# Mutational analysis of a nanobody against a DUF1398 domain-containing protein

Target, a bacterial DUF1398 domain-containing protein: MFTLDQINDIHKRLGKQASLPEYLKALNAIGVENYYSFIADGHSEYFGKHNQKIVSPPTHKIFTIADKSSRKSMLKHLSLHEQGKTDYFEMSQGLADSGIEKWAFDTNKMTISYYDKQGHALLVEGIE

Starting binder, a nanobody (VHH): EVQLVESGGGLVQAGGSLRLSCVASGITLRGNLNAWYRQPPGNERDWVATIFIGFIRYADSVKGRFTVSRDNAKNTLYLQMNSLEPEDTATYYCWDGRHKIWGQGTLVTVSS

Predicted complex (target, then binder):
Amino acid sequence: MFTLDQINDIHKRLGKQASLPEYLKALNAIGVENYYSFIADGHSEYFGKHNQKIVSPPTHKIFTIADKSSRKSMLKHLSLHEQGKTDYFEMSQGLADSGIEKWAFDTNKMTISYYDKQGHALLVEGIE
Amino acid sequence: EVQLVESGGGLVQAGGSLRLSCVASGITLRGNLNAWYRQPPGNERDWVATIFIGFIRYADSVKGRFTVSRDNAKNTLYLQMNSLEPEDTATYYCWDGRHKIWGQGTLVTVSS
């Protein structure tokens, strides 16, 4: 059984030497198979075997998630962030306006996915 | 031919700024995990920053001073380095995680 303290310790330890694959492998090694970050308030959910679930606290005030999603709008906001034109919170507001509820790491498949409120994956990318 | 080519290094006084570029050829950077590393003289190669779709991370030593970005239309990775300190002196390398390739590096020297 993994704990939030173990997850936070991995973050601290790898924050100086983190390749993203190394971080995800460390999470997998303690039993975390999926890691979701929710756009509305920035809280995270960590899932493992035997239906284990751990929830981290919110990190910001509530953004309203649009009911209708737009893949085009989502990709625009991700691109602006990649170009350095927006910070994380500005990007997150744009994703919320685009109808994106959460993004998720799959530590077994080594992927990131962006989901709307209906559970549709609008973007799936390999991390390696 | 697949390669990453860094540029923009040079000599700069402490407190100054430089912008490094890493141009990819033979591969497309879009969607890939890319990173900057640096190797100070006589030391190991240290991680500096990572960029991936919606995910940007920095080493504690550069957080707030360095900014990584990527222009997919130009197939180019950037590192904006502000408030440079002598401890930032190193050869800077770009990395593409999908293809597991390094650039040849660009030297940055920060003088007192």

Residues are numbered sequentially along each chain, without an antibody numbering scheme. The site combines a largely hydrophobic patch, including target L20, L78, F105, I112 and Y114, with acidic neighbors such as E82 and E128. The starting binder presents CDR2 to the patch, while its framework residues R70 and N72 engage target E82. All structures and outcomes here come from computational prediction, and none has been measured in the laboratory. Each mutant is compared with the current lead, initially the starting binder.

## 1. G97->D

Binder G97, in CDR3, grazes target E128. G97->D may render the binder far less potent at binding the target, according to the prediction. The mutant cannot be placed reliably, perhaps because the new carboxylate is repelled by E128. The mutation is dropped.

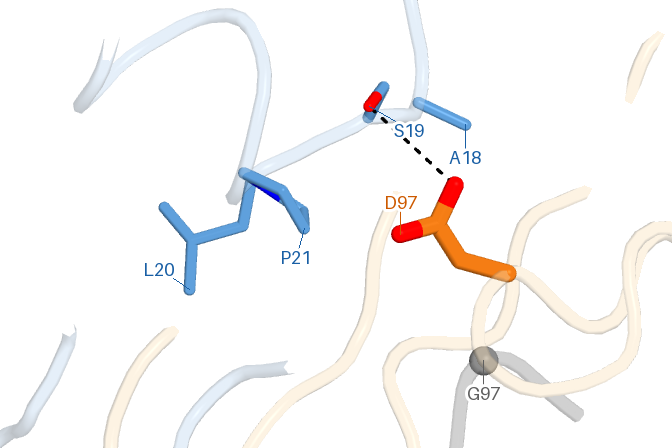
G97->D is shown with target A18, S19, L20 and P21, the old side chain in gray, the new one in orange and target residues in blue. Dashes in these pictures mark polar contacts in a single prediction; the discussion ignores those that don't recur across predictions.

## 2. G31->Y + R57->G

Binder G31 in CDR1 lightly contacts target E125, and R57 in CDR2 brushes target G15. With G31->Y + R57->G, the binder is predicted to bind less strongly. Its orientation becomes uncertain. Tyrosine could crowd the interface, or glycine could loosen CDR2, but the effects cannot be separated. Neither mutation is kept.

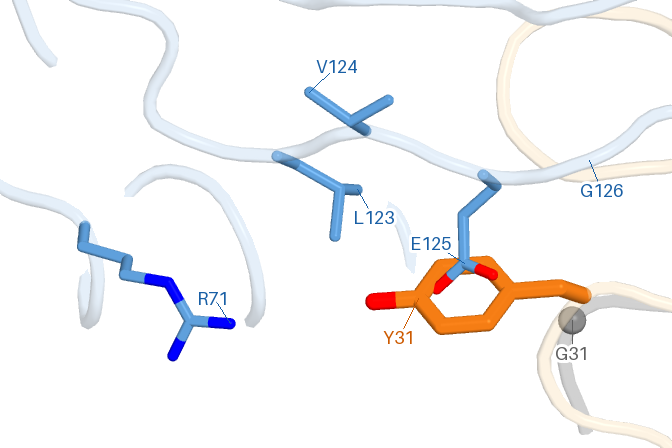
G31->Y is overlaid on the earlier design's pose, near target L123, V124, E125 and G126.

## 3. G54->R + F55->G

In CDR2, binder G54 lies loosely against target L78, H81, M91 and Y114, while F55 rests on target L20 and F105. Adding G54->R + F55->G is expected to make binding much weaker. No dependable pose emerges. The pair puts a long, charged side chain into mostly nonpolar surroundings and removes a hydrophobic ring, either of which could be costly. The lead stands.

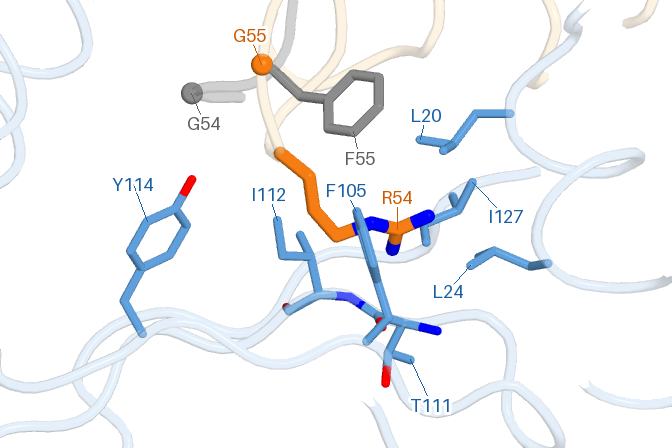
G54->R + F55->G is overlaid on the earlier design's pose, with target L20, F105, I112 and Y114 among the residues drawn.

## 4. F52->K + I53->K

Binder F52 sits against target L20, I112, G126 and I127. Its CDR2 neighbor I53 contacts target L78, Y114, L123 and E125, and its backbone hydrogen-bonds to Y114. Against the current lead, F52->K + I53->K is computed to bind far more weakly. The complex is no longer well defined, probably because burying lysines in this patch costs more than nearby glutamates can repay. Both mutations are discarded.

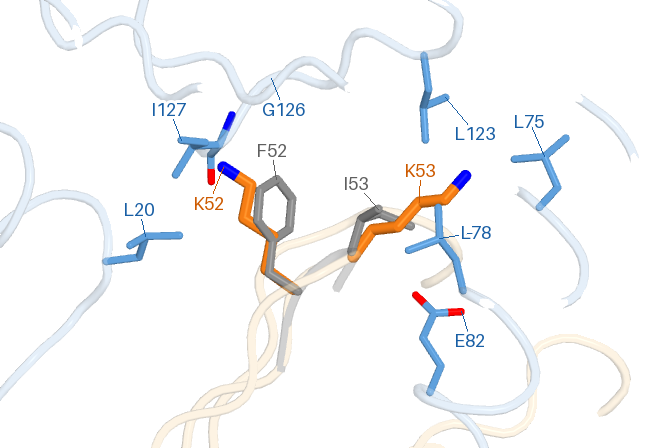
F52->K + I53->K is overlaid on the earlier design's pose, beside target L20, L78, L123 and I127.

## 5. I56->N

Binder I56, in CDR2, leans on target H81. Predicted binding after I56->N is essentially unchanged. N56 only skims H81, while binder R57 settles against target G15 and Y23. Close hydrophobic contact with H81 thus appears dispensable, or is offset by the R57 contacts. The lead retains I56.

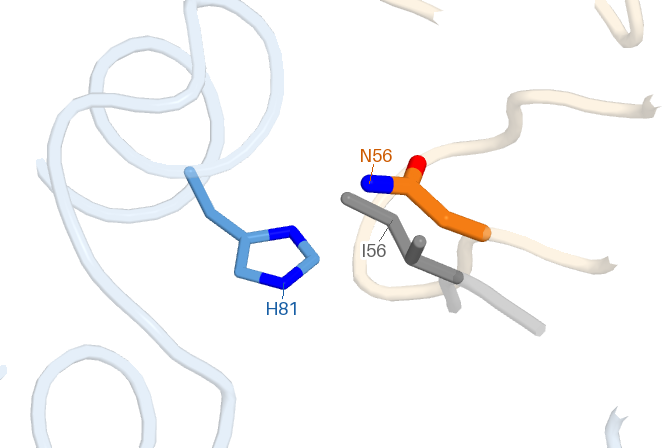
I56->N is shown beside target H81.

## 6. I56->Y

This mutation replaces the same isoleucine next to target H81 with an aromatic residue. Modeling suggests that, upon I56->Y, the binder loses much of its affinity. The mutant has no convincing placement. Since asparagine is tolerated, the bulk of the ring is a likelier cause than its polar hydroxyl. The mutation is set aside.

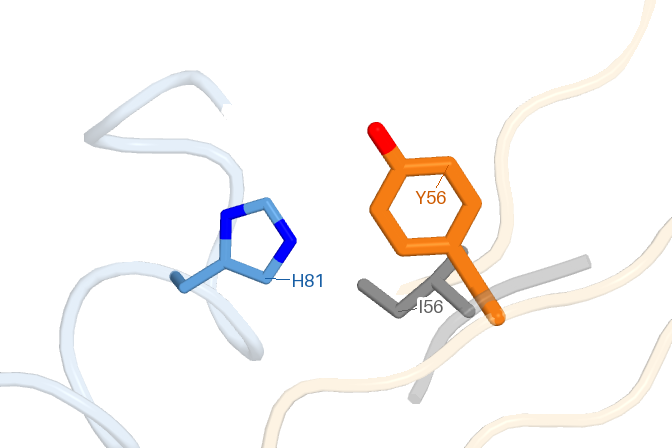
I56->Y is shown beside target H81.

## 7. L33->I + I56->L

Binder L33, in CDR1, covers target L20 and P21, and I56 contacts target H81. L33->I + I56->L is predicted to render the binder less potent. Although both exchanges preserve size and hydrophobicity, the pose becomes unreliable, leaving no contacts to explain the loss. The pair is not adopted.

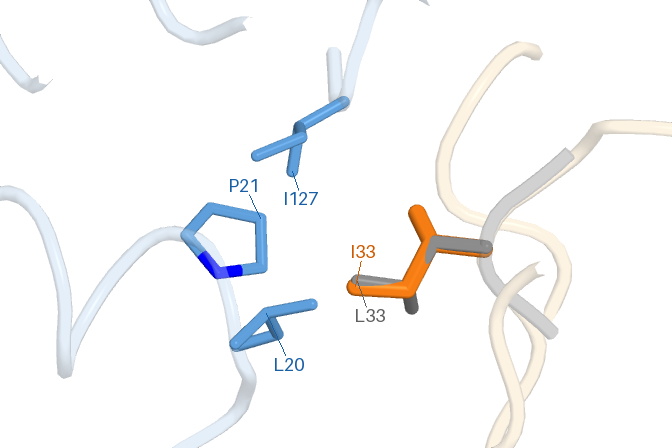
L33->I is shown with target L20, P21 and I127.

## 8. L33->I

Here the leucine over target L20 and P21 is changed alone. With L33->I, the binder is expected to bind about as strongly as the current lead. I33 keeps both contacts, and binder Y37 now meets target A18. Either aliphatic shape seems to fit, so the loss in mutant 7 presumably involves I56->L or the combination. The lead retains L33.

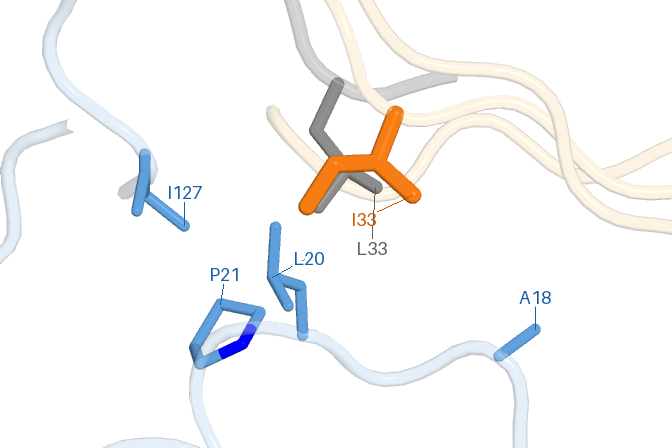
L33->I is shown with target A18, L20, P21 and I127.

## 9. F52->L

The ring of binder F52 spans target L20, I112, G126 and I127. Adding F52->L should make binding tighter, by the model's estimate. L52 retains I112 and I127 but gives up close contact with L20 and G126, and binder W47 draws away from target K16 and Q17. These losses do not explain the gain, although a smaller, still hydrophobic side chain may seat more easily. This mutant becomes the current lead.

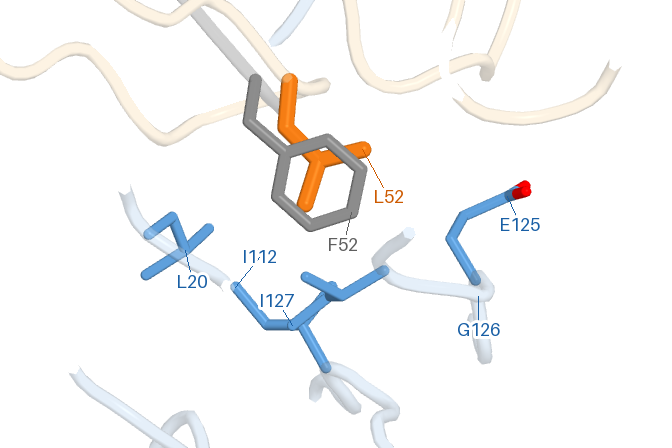
F52->L is shown with target L20, I112, E125, G126 and I127.

## 10. G54->N + I56->L

Binder G54 is in loose contact with target L78, H81, M91 and Y114, and I56 rests on H81. Against the current lead, G54->N + I56->L is roughly equivalent in predicted affinity.

N54 fits against L78 and M91 and hydrogen-bonds to Y114, while L56 only brushes H81. Binder I53 now lies against Y114 but loses its backbone hydrogen bond there, along with its contact with target L123. Binder L52 trades target I112 for L20. Gains and losses may cancel, and neither mutation is carried forward from this mutant.

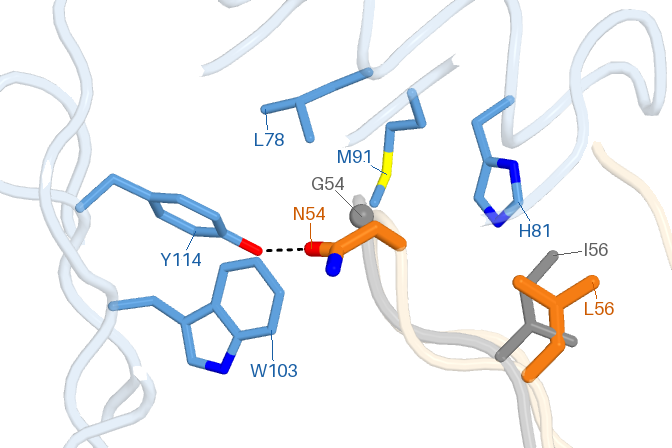
G54->N + I56->L is shown with target L78, H81, M91, W103 and Y114.

## 11. F55->I + R98->K

Binder F55 contacts target L20 and F105, whereas R98, in CDR3, has no persistent partner in the current lead. Predicted binding after F55->I + R98->K is improved. I55 nestles among target W103, F105 and I112, and K98 grazes target E128. Binder W47, I53 and R57 gain contact with target Q17, Y114 and L20, respectively. A branched aliphatic residue may suit this aromatic-lined recess, but neither mutation is tested alone. Both enter the lead.

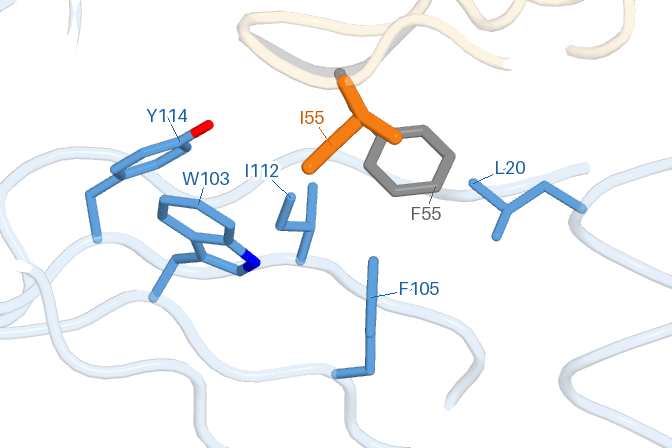
F55->I is shown with target L20, W103, F105, I112 and Y114.

## 12. G54->N

In the current lead, binder G54 makes only glancing contact with target L78, H81, E82, M91 and Y114. Modeling suggests that, upon G54->N, the binder gains affinity. N54 lies against L78, M91 and Y114 and hydrogen-bonds to Y114, and binder I55 reaches target L20. Binder I53 again loses its backbone hydrogen bond and its L123 contact, and I56 eases off H81.

Asparagine probably fills space that glycine leaves empty while satisfying the tyrosine hydroxyl. The contrast with mutant 10 could reflect either the absence of I56->L or the new residues at binder positions 55 and 98. G54->N is kept.

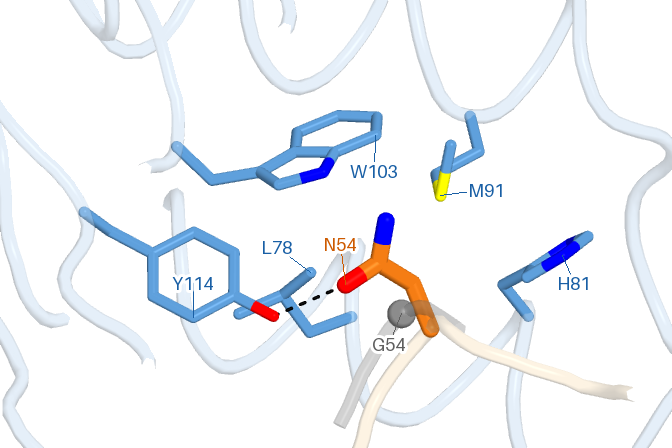
G54->N is shown with target L78, H81, M91, W103 and Y114.

## 13. I56->L + G97->N

Binder I56 now only skims target H81, and G97 grazes target E128. I56->L + G97->N is predicted to render the binder more potent. L56 remains marginal to H81, N97 hydrogen-bonds to the backbone of target I127, and binder I55 loses its L20 contact. A neutral amide can plausibly make this bond without the repulsion suspected for aspartate in mutant 1, although the gain cannot be assigned to one mutation. Both are carried forward.

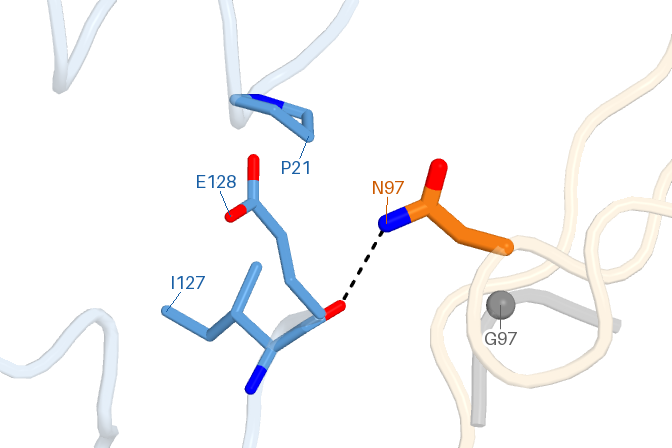
G97->N is shown with target P21, I127 and E128.

## 14. K98->G

Binder K98 makes light contact with target E128. With K98->G, the binder is expected to bind far less strongly. G98 has no lasting partner, and binder L52 loses target I112. These small changes hardly account for so large a drop. Lysine, like the original arginine, may provide longer-range attraction to the acidic surface, or glycine may make CDR3 too flexible. K98 stays.

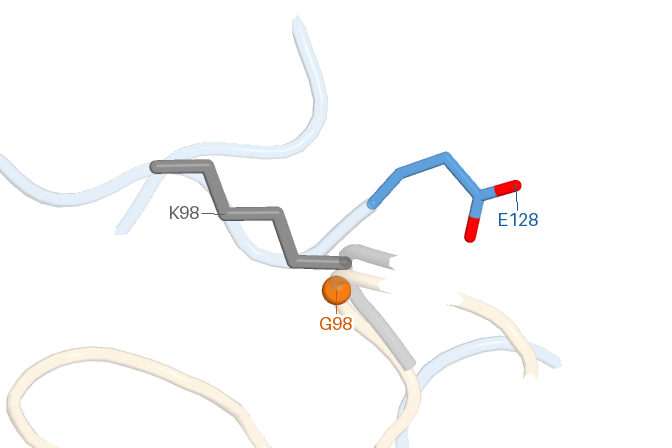
K98->G is shown beside target E128.

## 15. L52->N

Binder L52 now sits against target L20, I112 and I127. Adding L52->N is predicted to make binding much weaker. N52 only brushes L20 and I127. Binder W47 loses target S19, I53 loses target Y114, and R57 loses a hydrogen bond to the backbone of target A18, although N97 gains contact and a hydrogen bond with target E128. Asparagine is close to leucine in size, so its polarity is the likely problem. The lead keeps L52.

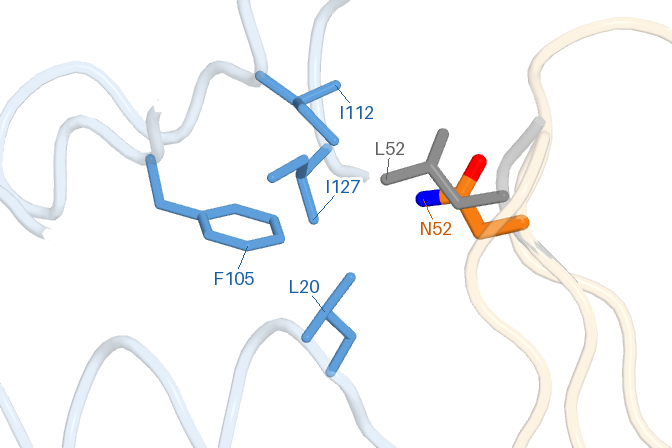
L52->N is shown with target L20, F105, I112 and I127.

## 16. L33->Q + I53->N

Binder L33 covers target L20 and P21, and I53 contacts target L78, Y114 and E125. Against the current lead, L33->Q + I53->N is computed to bind far more weakly. No trustworthy pose remains. Both mutations put amides on largely nonpolar surfaces, probably at a desolvation cost, but their shares are unknown. Neither is retained.

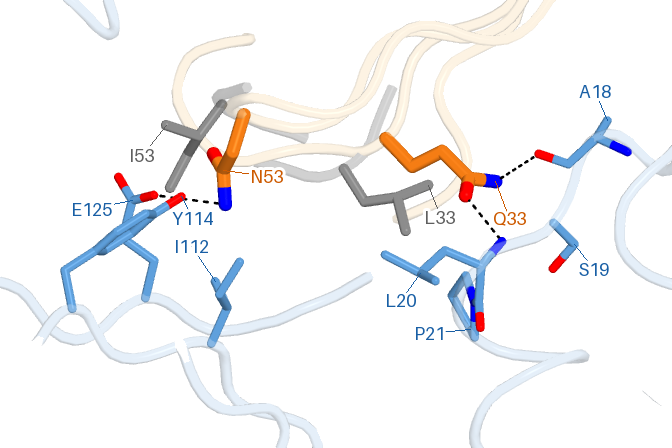
L33->Q + I53->N is overlaid on the earlier design's pose, with target L20, P21, Y114 and E125 among the residues drawn.

## Final design

The best design is mutant 13, which carries F52->L + G54->N + F55->I + I56->L + G97->N + R98->K. Its interface is modeled with confidence, and its predicted binding is far better than that of the starting binder.

Final sequence: EVQLVESGGGLVQAGGSLRLSCVASGITLRGNLNAWYRQPPGNERDWVATILINILRYADSVKGRFTVSRDNAKNTLYLQMNSLEPEDTATYYCWDNKHKIWGQGTLVTVSS

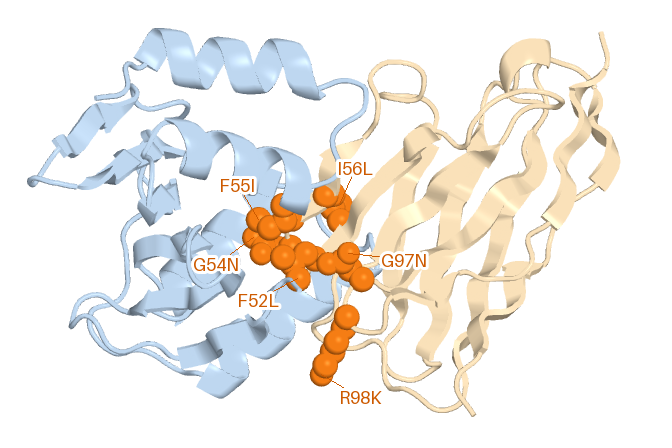
The whole final complex is shown with the target in pale blue, the binder in pale orange and side chains that differ from the start as orange spheres.

## What the target wants from a binder

The predictions favor a compact, hydrophobic CDR2: binder L52 against target L20, I112 and I127, I53 against target L78 and Y114, and I55 among target W103, F105 and I112. Leucine or isoleucine at binder position 33 covers target L20 and P21.

Polar residues are favored where they have a partner. Binder N54 hydrogen-bonds to target Y114, N97 to the backbone of target I127, and R57 to the backbone of target A18. A basic residue at binder position 98 appears to suit the surface near target E128. The framework contacts of W47 with target K16 to S19, and of R70 and N72 with target E82, are present in the final model but untested by mutation.

The predictions disfavor asparagine at binder position 52, tyrosine at 56, aspartate at 97 and glycine at 98. Paired mutations also argue, less directly, against polar or charged residues at 33 and 53, lysine at 52, arginine at 54, glycine at 55 or 57, and tyrosine at 31.